# Fitting a nanobody to molybdopterin synthase

On the catalytic subunit of bacterial molybdopterin synthase lies a patch where helices, strands and loops meet, mixing aromatic and aliphatic side chains with charged ones. This is the surface our binder, a 119-residue nanobody, covers. All structures and binding outcomes here are computer predictions, not measurements.

Target sequence: MIAEITRAKIDGWRFDLRAHPQPQAGAEVVFTGVVRDTEGGRRIGALVYEHYEGMAQKELEKLALGAAERFGILDLRCVHRVGVIPVHEAAIVVLVRSKHRAEGFAAASWFMDRLKEVVPIWKTGSREA

Starting nanobody: QVQLVESGGGLVQAGGTLKLSCAASGSNLNFVVMAWYRQAPGKQRELVASIARTGSIYYADSVKGRFTISKDNAENTLYLRMNSLKPEDTAVYYCKAIIQVRGDNYAYWGQGTQVTVSS

Here is the predicted structure of the unmutated complex.
Amino acid sequence: MIAEITRAKIDGWRFDLRAHPQPQAGAEVVFTGVVRDTEGGRRIGALVYEHYEGMAQKELEKLALGAAERFGILDLRCVHRVGVIPVHEAAIVVLVRSKHRAEGFAAASWFMDRLKEVVPIWKTGSREA
Amino acid sequence: QVQLVESGGGLVQAGGTLKLSCAASGSNLNFVVMAWYRQAPGKQRELVASIARTGSIYYADSVKGRFTISKDNAENTLYLRMNSLKPEDTAVYYCKAIIQVRGDNYAYWGQGTQVTVSS
Repeated sequence: MIAEITRAKIDGWRFDLRAHPQPQAGAEVVFTGVVRDTEGGRRIGALVYEHYEGMAQKELEKLALGAAERFGILDLRCVHRVGVIPVHEAAIVVLVRSKHRAEGFAAASWFMDRLKEVVPIWKTGSREA
Repeated sequence: QVQLVESGGGLVQAGGTLKLSCAASGSNLNFVVMAWYRQAPGKQRELVASIARTGSIYYADSVKGRFTISKDNAENTLYLRMNSLKPEDTAVYYCKAIIQVRGDNYAYWGQGTQVTVSS
């Protein structure tokens, strides 16, 4: 599985994103999207995310495979958390493995931009601090 | 500022056809996905069809082969063409959009349009 959506905490130890060895990799780029303590100018204790079950998973997988093809990286693996996510906890972790660093950074950046544009995961609200 | 307005509902005999429209208005409408939901009396609102920005389409099993979702990006309008209508399709039909606003995605709903299919 190259992409996962879960309600479970994904911090500390990533969802075994390195379970598949990649001995050709000379670079790993890791991006972690973390919930900040403000939303819309107000302090918060958590953000609430929901998703279109099924479609979000499919679009996320398609995007991960597309990044690999587009940038010539070795792989891209990710896990996105949904539900109630406390401040300072990770909402998403992305691992990009590539031969060299330039394509790794480019792929990670492109993937995050496209994820926000095409994957149906959204904020439904926040909770007080 | 985002507003979704459905139209095209009405009364139709079983076997008939209707085309629903959902016009979106607002500034900088960056759609991630648009969808049609319906709610029959005494039932929960259910997803009918959705279309992602990528062009990926989903249909509920109960409407596959009969309904077609499409979107006009130039007019910011979502459509649902409903063929071979059945009394079971009677419901209020709602437009929903997931829109990216300043890097974050949010859900917006229309007010709905009534579809009534008589036997």

Numbering runs sequentially along each chain, not by an antibody scheme. Each mutant is built on the baseline, the best design so far, and compared with it. CDR1, CDR2 and CDR3 are the nanobody's binding loops.

## 1. R53S+Y58N+I98L

Applied to the starting nanobody, R53S+Y58N+I98L is predicted to be highly detrimental to binding. Originally, Arg53 in CDR2 rests against target Glu117 and Val118, nearby Tyr58 grazes target Met55, and Ile98 in CDR3 meets target Trp122. The mutant cannot be placed reliably on the target, and no single mutation can be blamed.

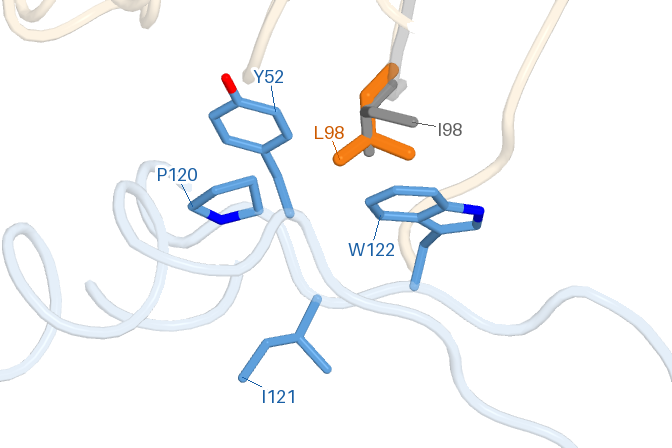
I98L near target Tyr52, Pro120 and Trp122, with the old side chain gray, the new one orange and target residues blue. Here and below, any dashes link polar atoms that lie close in one sampled model; the discussion ignores those that don't recur across predictions.

## 2. V32K

V32K brings a large loss in predicted affinity. Val32 in CDR1 nestles against the target stretch from Glu117 to Pro120. Lysine leaves no dependable binding geometry, probably because a long, charged side chain suits this mostly nonpolar spot poorly, despite the glutamate.

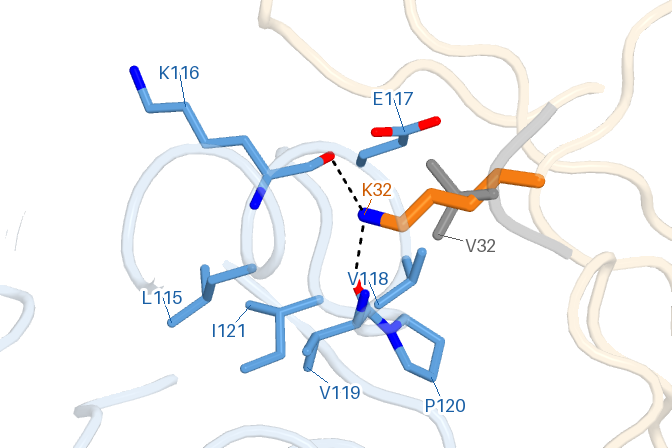
V32K beside target residues Leu115 through Ile121.

## 3. R53K+R102G

Against the baseline, R53K+R102G ties on predicted affinity and is not kept. The binder's Lys53 gives up arginine's packing against target Glu117 and Val118 but still holds a positive charge near target Arg114. CDR3 position 102 makes no lasting contact as either residue.

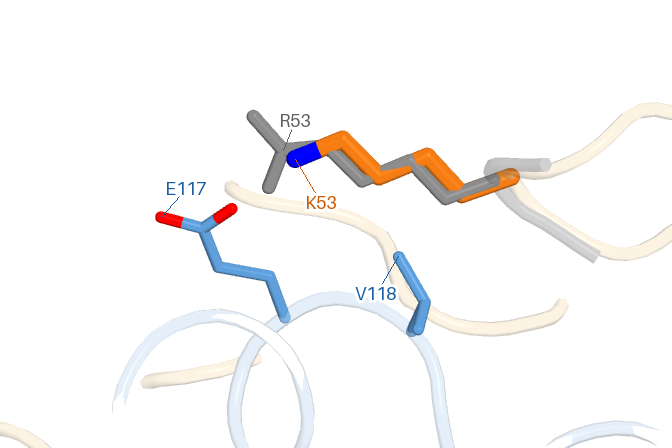
R53K beside target Glu117 and Val118.

## 4. T54Y

T54Y is predicted to be detrimental to binding. Thr54 in CDR2 hydrogen-bonds to target Glu59 and sits against both it and Val118. Tyrosine also offers a hydroxyl, but on a ring that may be too bulky here. The mutant's placement is too uncertain to confirm this.

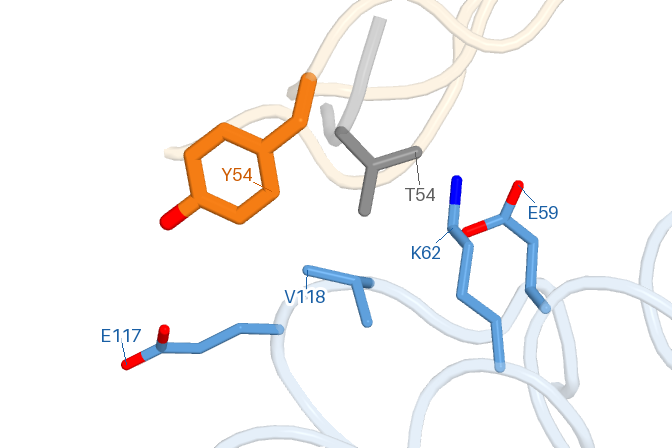
T54Y among target Glu59, Lys62, Glu117 and Val118.

## 5. N30R+I57F+A107P

N30R+I57F+A107P yields a large gain in computed affinity and becomes the baseline. In CDR1, Arg30 forms a salt bridge with target Glu117, where asparagine had no stable partner. Phe57 in CDR2 brushes target Met55. In CDR3, Pro107 keeps alanine's contact with target Trp122 and adds Thr124, and its ring may also stiffen the loop.

The binder's Gln100 loses its hydrogen bond to the backbone of target Lys116. The additions apparently outweigh that, though the credit cannot be divided among them.

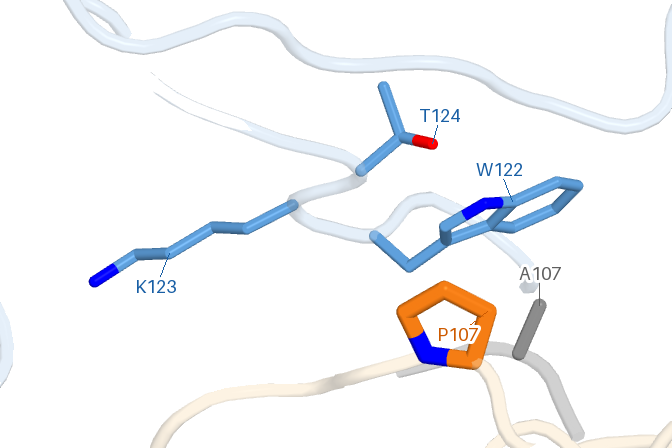
A107P beside target Trp122, Lys123 and Thr124.

## 6. V33I

Against the new baseline, V33I loses on predicted affinity. This CDR1 side chain still touches target Tyr52 and Pro120 and now reaches Met55, while the binder's Ala52 loses contact with that methionine. The extra carbon may crowd the site, and the return of the hydrogen bond from binder Gln100 does not compensate.

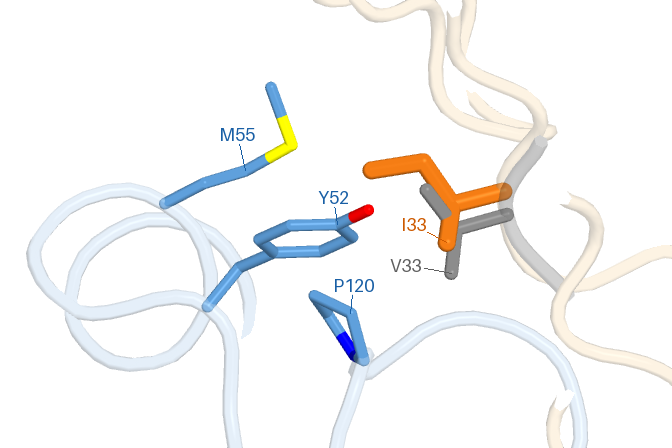
V33I among target Tyr52, Met55 and Pro120.

## 7. V33A+F57I+Q100L

V33A+F57I+Q100L is predicted to be neutral for binding, so the baseline stays. On the binder, Ala33 keeps target Tyr52 but lets go of Pro120, Ile57 skims target Met55 as phenylalanine did, and Leu100 touches target Glu117 as well as Lys116. Framework Tyr37 loses its hydrogen bond to target Tyr52. Gains and losses may be cancelling.

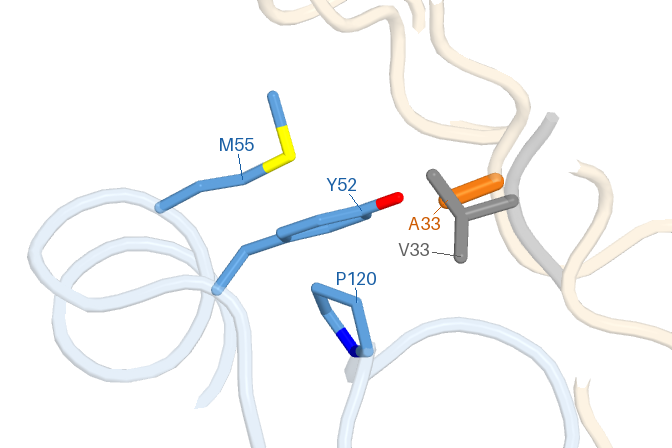
V33A near target Tyr52, Met55 and Pro120.

## 8. Q100D

For Q100D, computed affinity falls steeply. Gln100 in CDR3 lies against target Lys116, which the shorter aspartate hardly reaches. An acid near a lysine sounds attractive, but no salt bridge appears. Lost packing and repulsion from neighboring target Glu117 are plausible causes.

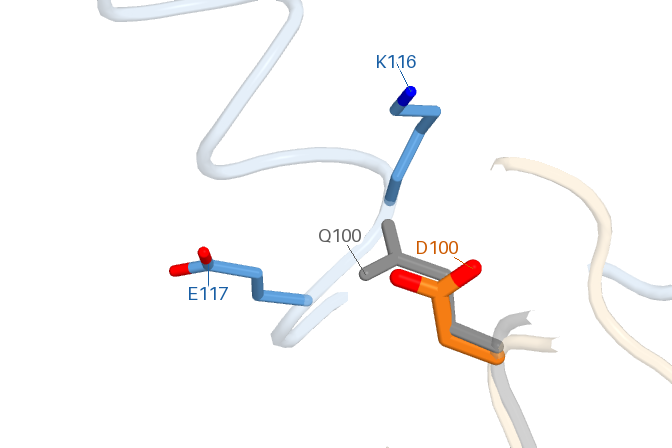
Q100D beside target Lys116 and Glu117.

## 9. K96I+G103D

K96I+G103D loses heavily to the baseline on predicted affinity. In CDR3, Ile96 drops lysine's contact with target Trp122, while Asp103 makes a backbone hydrogen bond to target Lys116, which glycine only grazed. The binder also loses Asp104's salt bridge to that lysine and Tyr37's hydrogen bond to target Tyr52. Either mutation could be responsible.

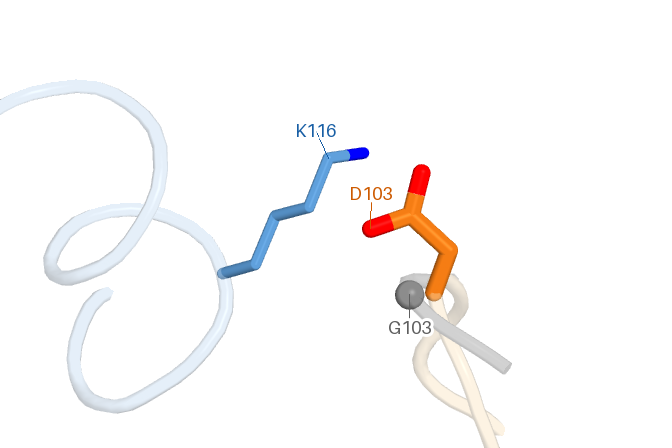
G103D beside target Lys116.

## 10. V33K+S56I+Y58D

V33K+S56I+Y58D is expected to harm binding severely, and no convincing complex emerges. Lysine puts a charge where the binder's Val33 met target Tyr52 and Pro120. In CDR2, Ile56 lacks the serine hydroxyl available to bond with target Glu59, and Asp58 replaces a tyrosine lightly touching target Met55. Their effects cannot be separated.

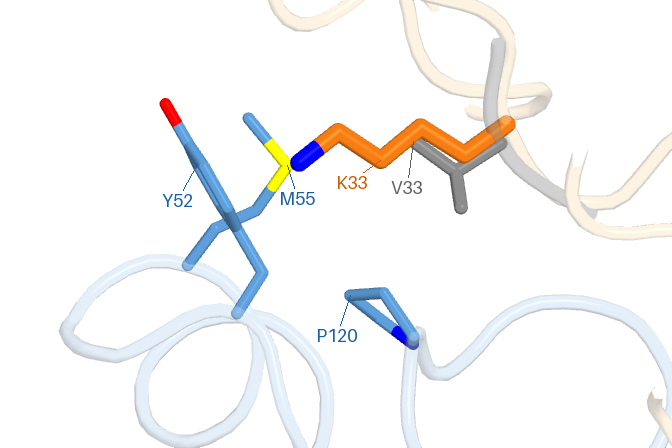
V33K among target Tyr52, Met55 and Pro120.

## 11. V33T+G103A

V33T+G103A shows a large drop in modelled affinity. The binder's Thr33 retains target Tyr52 but not Pro120, its Ala103 gains a backbone hydrogen bond to target Lys116, and its Tyr37 stops bonding to target Tyr52. Polarity at position 33 or the loss of a flexible glycine could explain the drop.

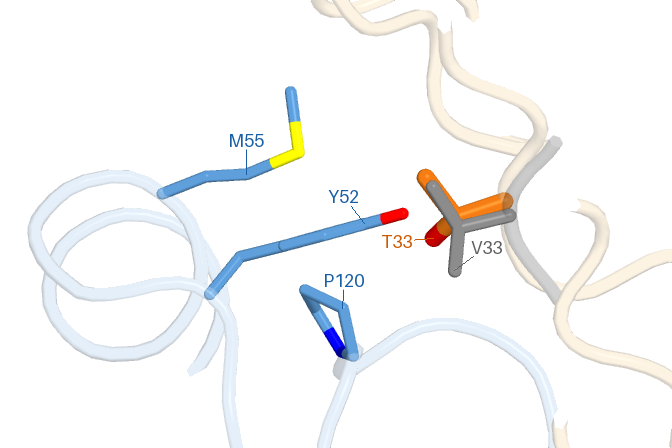
V33T near target Tyr52, Met55 and Pro120.

## 12. T54Q+F57W+K96I

Against the baseline, T54Q+F57W+K96I trails far behind on predicted affinity. It lengthens the binder residue bonded to target Glu59, enlarges the ring near target Met55, and again removes the lysine lying against target Trp122. Without a trustworthy structure, the cause remains open.

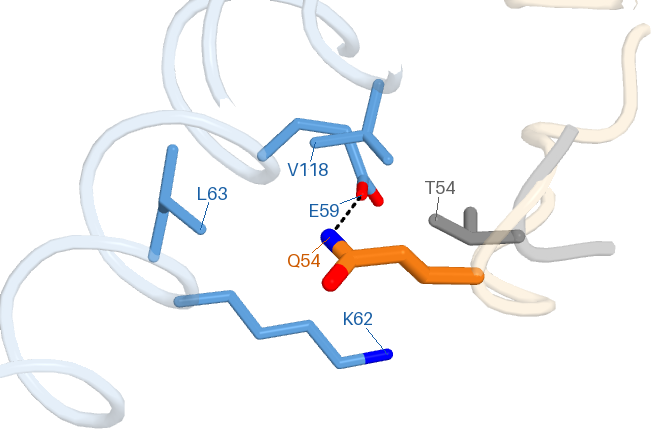
T54Q among target Glu59, Lys62, Leu63 and Val118.

## 13. A52L

A52L is predicted to benefit binding and joins the baseline. Ala52 in CDR2 touched only target Met55, whereas leucine also reaches target Tyr52, Glu59 and Pro120, probably filling space that alanine left empty. Nearby contacts adjust: binder Val32 gains target Pro120, and binder Ser50 replaces Tyr37 as the hydrogen-bond partner of target Tyr52.

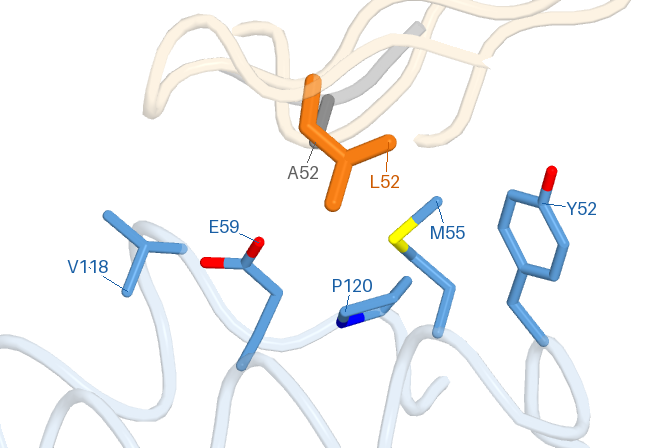
A52L among target Tyr52, Met55, Glu59 and Pro120.

## 14. V33N+T54S

V33N+T54S gives a large loss in computed affinity. The binder's Asn33 trades packing against target Tyr52 for a hydrogen bond to the backbone of target Val118. Its Ser54 still bonds to target Glu59 but loses threonine's packing there and against Val118.

Binder Arg53 takes over Arg30's salt bridge, and binder Val32 leaves target Glu117 and Val118. The new contacts seem a poor exchange for those lost.

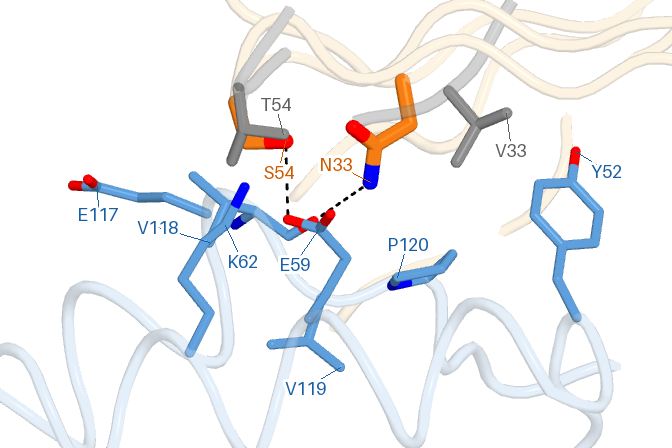
V33N and T54S near target Tyr52, Glu59, Val118 and Pro120.

## 15. I98T

I98T loses to the baseline by a wide margin in predicted affinity, with no reliable bound arrangement. Ile98 in CDR3 presses against target Trp122, and the smaller, more polar threonine presumably covers that broad aromatic ring less well.

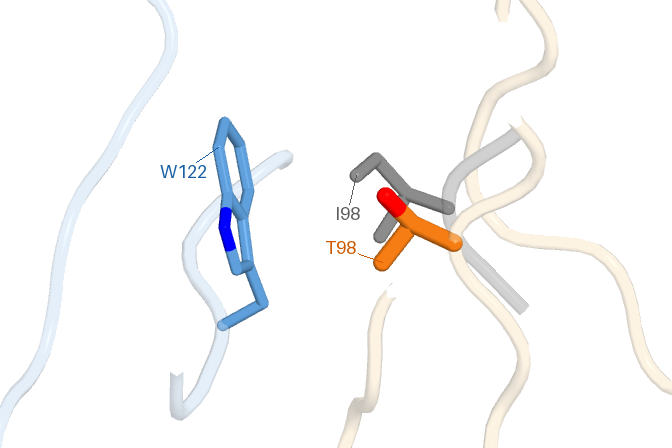
I98T beside target Trp122.

## 16. P107L

P107L is predicted to be strongly detrimental to binding. Both residues touch target Trp122, so the contacts do not explain the result. Proline's restraint on the CDR3 backbone may be what matters.

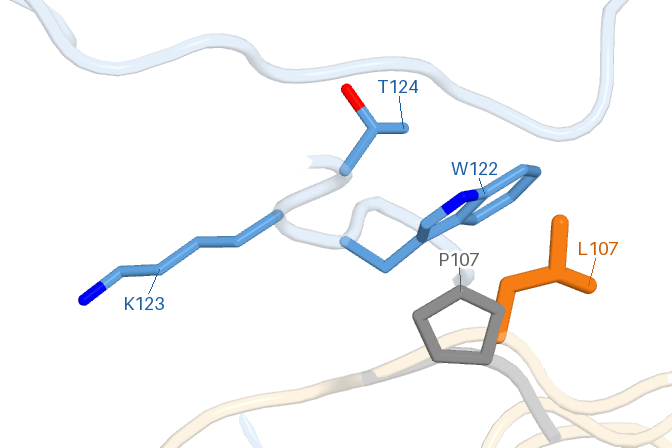
P107L beside target Trp122, Lys123 and Thr124.

## 17. V33A+Y58D

V33A+Y58D produces a gain in predicted affinity and is carried forward. The binder's Ala33 maintains contact with target Tyr52, and its Asp58 settles against target Met55, which tyrosine only brushed. Binder Tyr37 reclaims the hydrogen bond from Ser50, while binder Lys96 and Gln100 regain target Trp122 and Lys116, respectively. Binder Val32 and Leu52 give up some packing.

Alanine may leave more room for Leu52, which mutant 7 lacked, but neither mutation is tested alone.

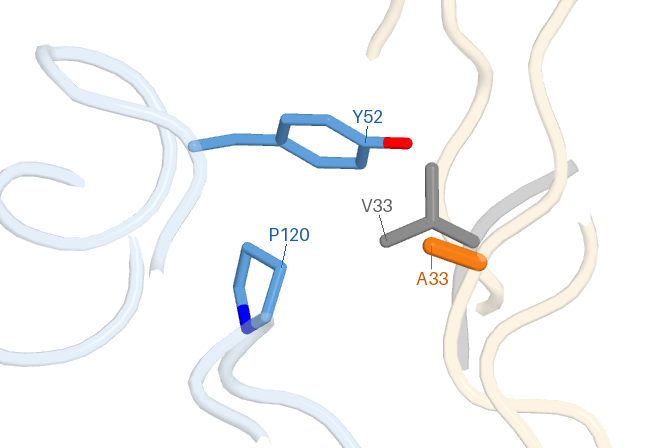
V33A beside target Tyr52 and Pro120.

## 18. L52F

Against this baseline, L52F loses on predicted affinity. The ring keeps target Met55 and Pro120 and swaps Glu59 for Tyr52. Binder Arg53 and Ser56 gain packing, but binder Tyr37 loses its hydrogen bond and Asp58 leaves target Met55. Phenylalanine may be too large or rigid for the space leucine fills.

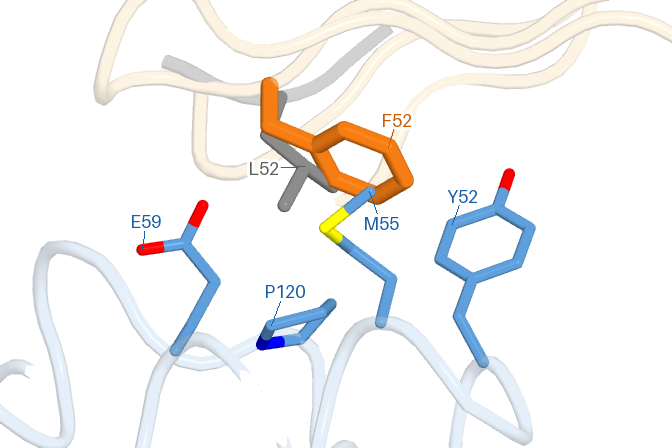
L52F among target Tyr52, Met55, Glu59 and Pro120.

## What this target wants

The best design is mutant 17, which carries N30R+V33A+A52L+I57F+Y58D+A107P. It is predicted to bind far better than the starting nanobody, and its interface is modelled with confidence.

Final sequence: QVQLVESGGGLVQAGGTLKLSCAASGSNLRFVAMAWYRQAPGKQRELVASILRTGSFDYADSVKGRFTISKDNAENTLYLRMNSLKPEDTAVYYCKAIIQVRGDNYPYWGQGTQVTVSS

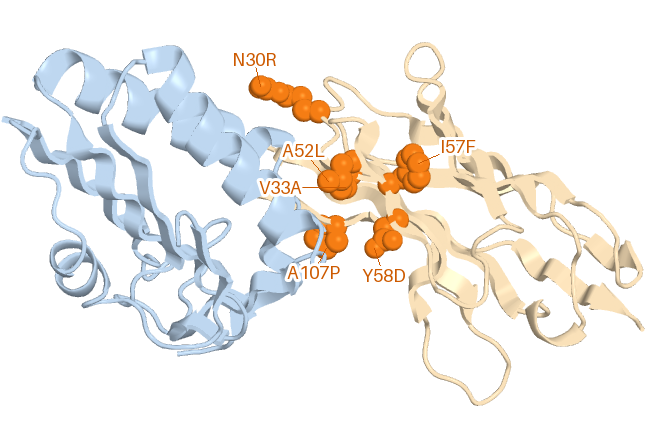
The final complex, with the target pale blue, the binder pale orange and side chains that differ from the start as orange spheres.

Around target Tyr52, Met55 and Val118 through Pro120, the predictions favor nonpolar binder side chains of carefully matched size: valine at 32, leucine at 52 and, alongside Asp58, alanine at 33. At target Trp122, they favor the binder's Ile98 and Pro107, with Lys96 also lying against the ring.

Polar contacts complete the modelled interface. Binder Arg30 pairs with target Glu117, the compact Thr54 and Ser56 bond to target Glu59, and Gln100 rests against target Lys116. Binder Asp104 bridges to target Lys116 and Lys123, Asn105 bonds to the target backbone, and Tyr106 to target Glu39, though these CDR3 residues are never varied.

The predictions argue against lysine at binder position 32, isoleucine at 33, aromatic bulk at 52 or 54, threonine at 98, aspartate at 100 and leucine at 107. Polar residues at 33 and replacements for Lys96 or Gly103 also look unfavorable, but that evidence comes only from combined mutations.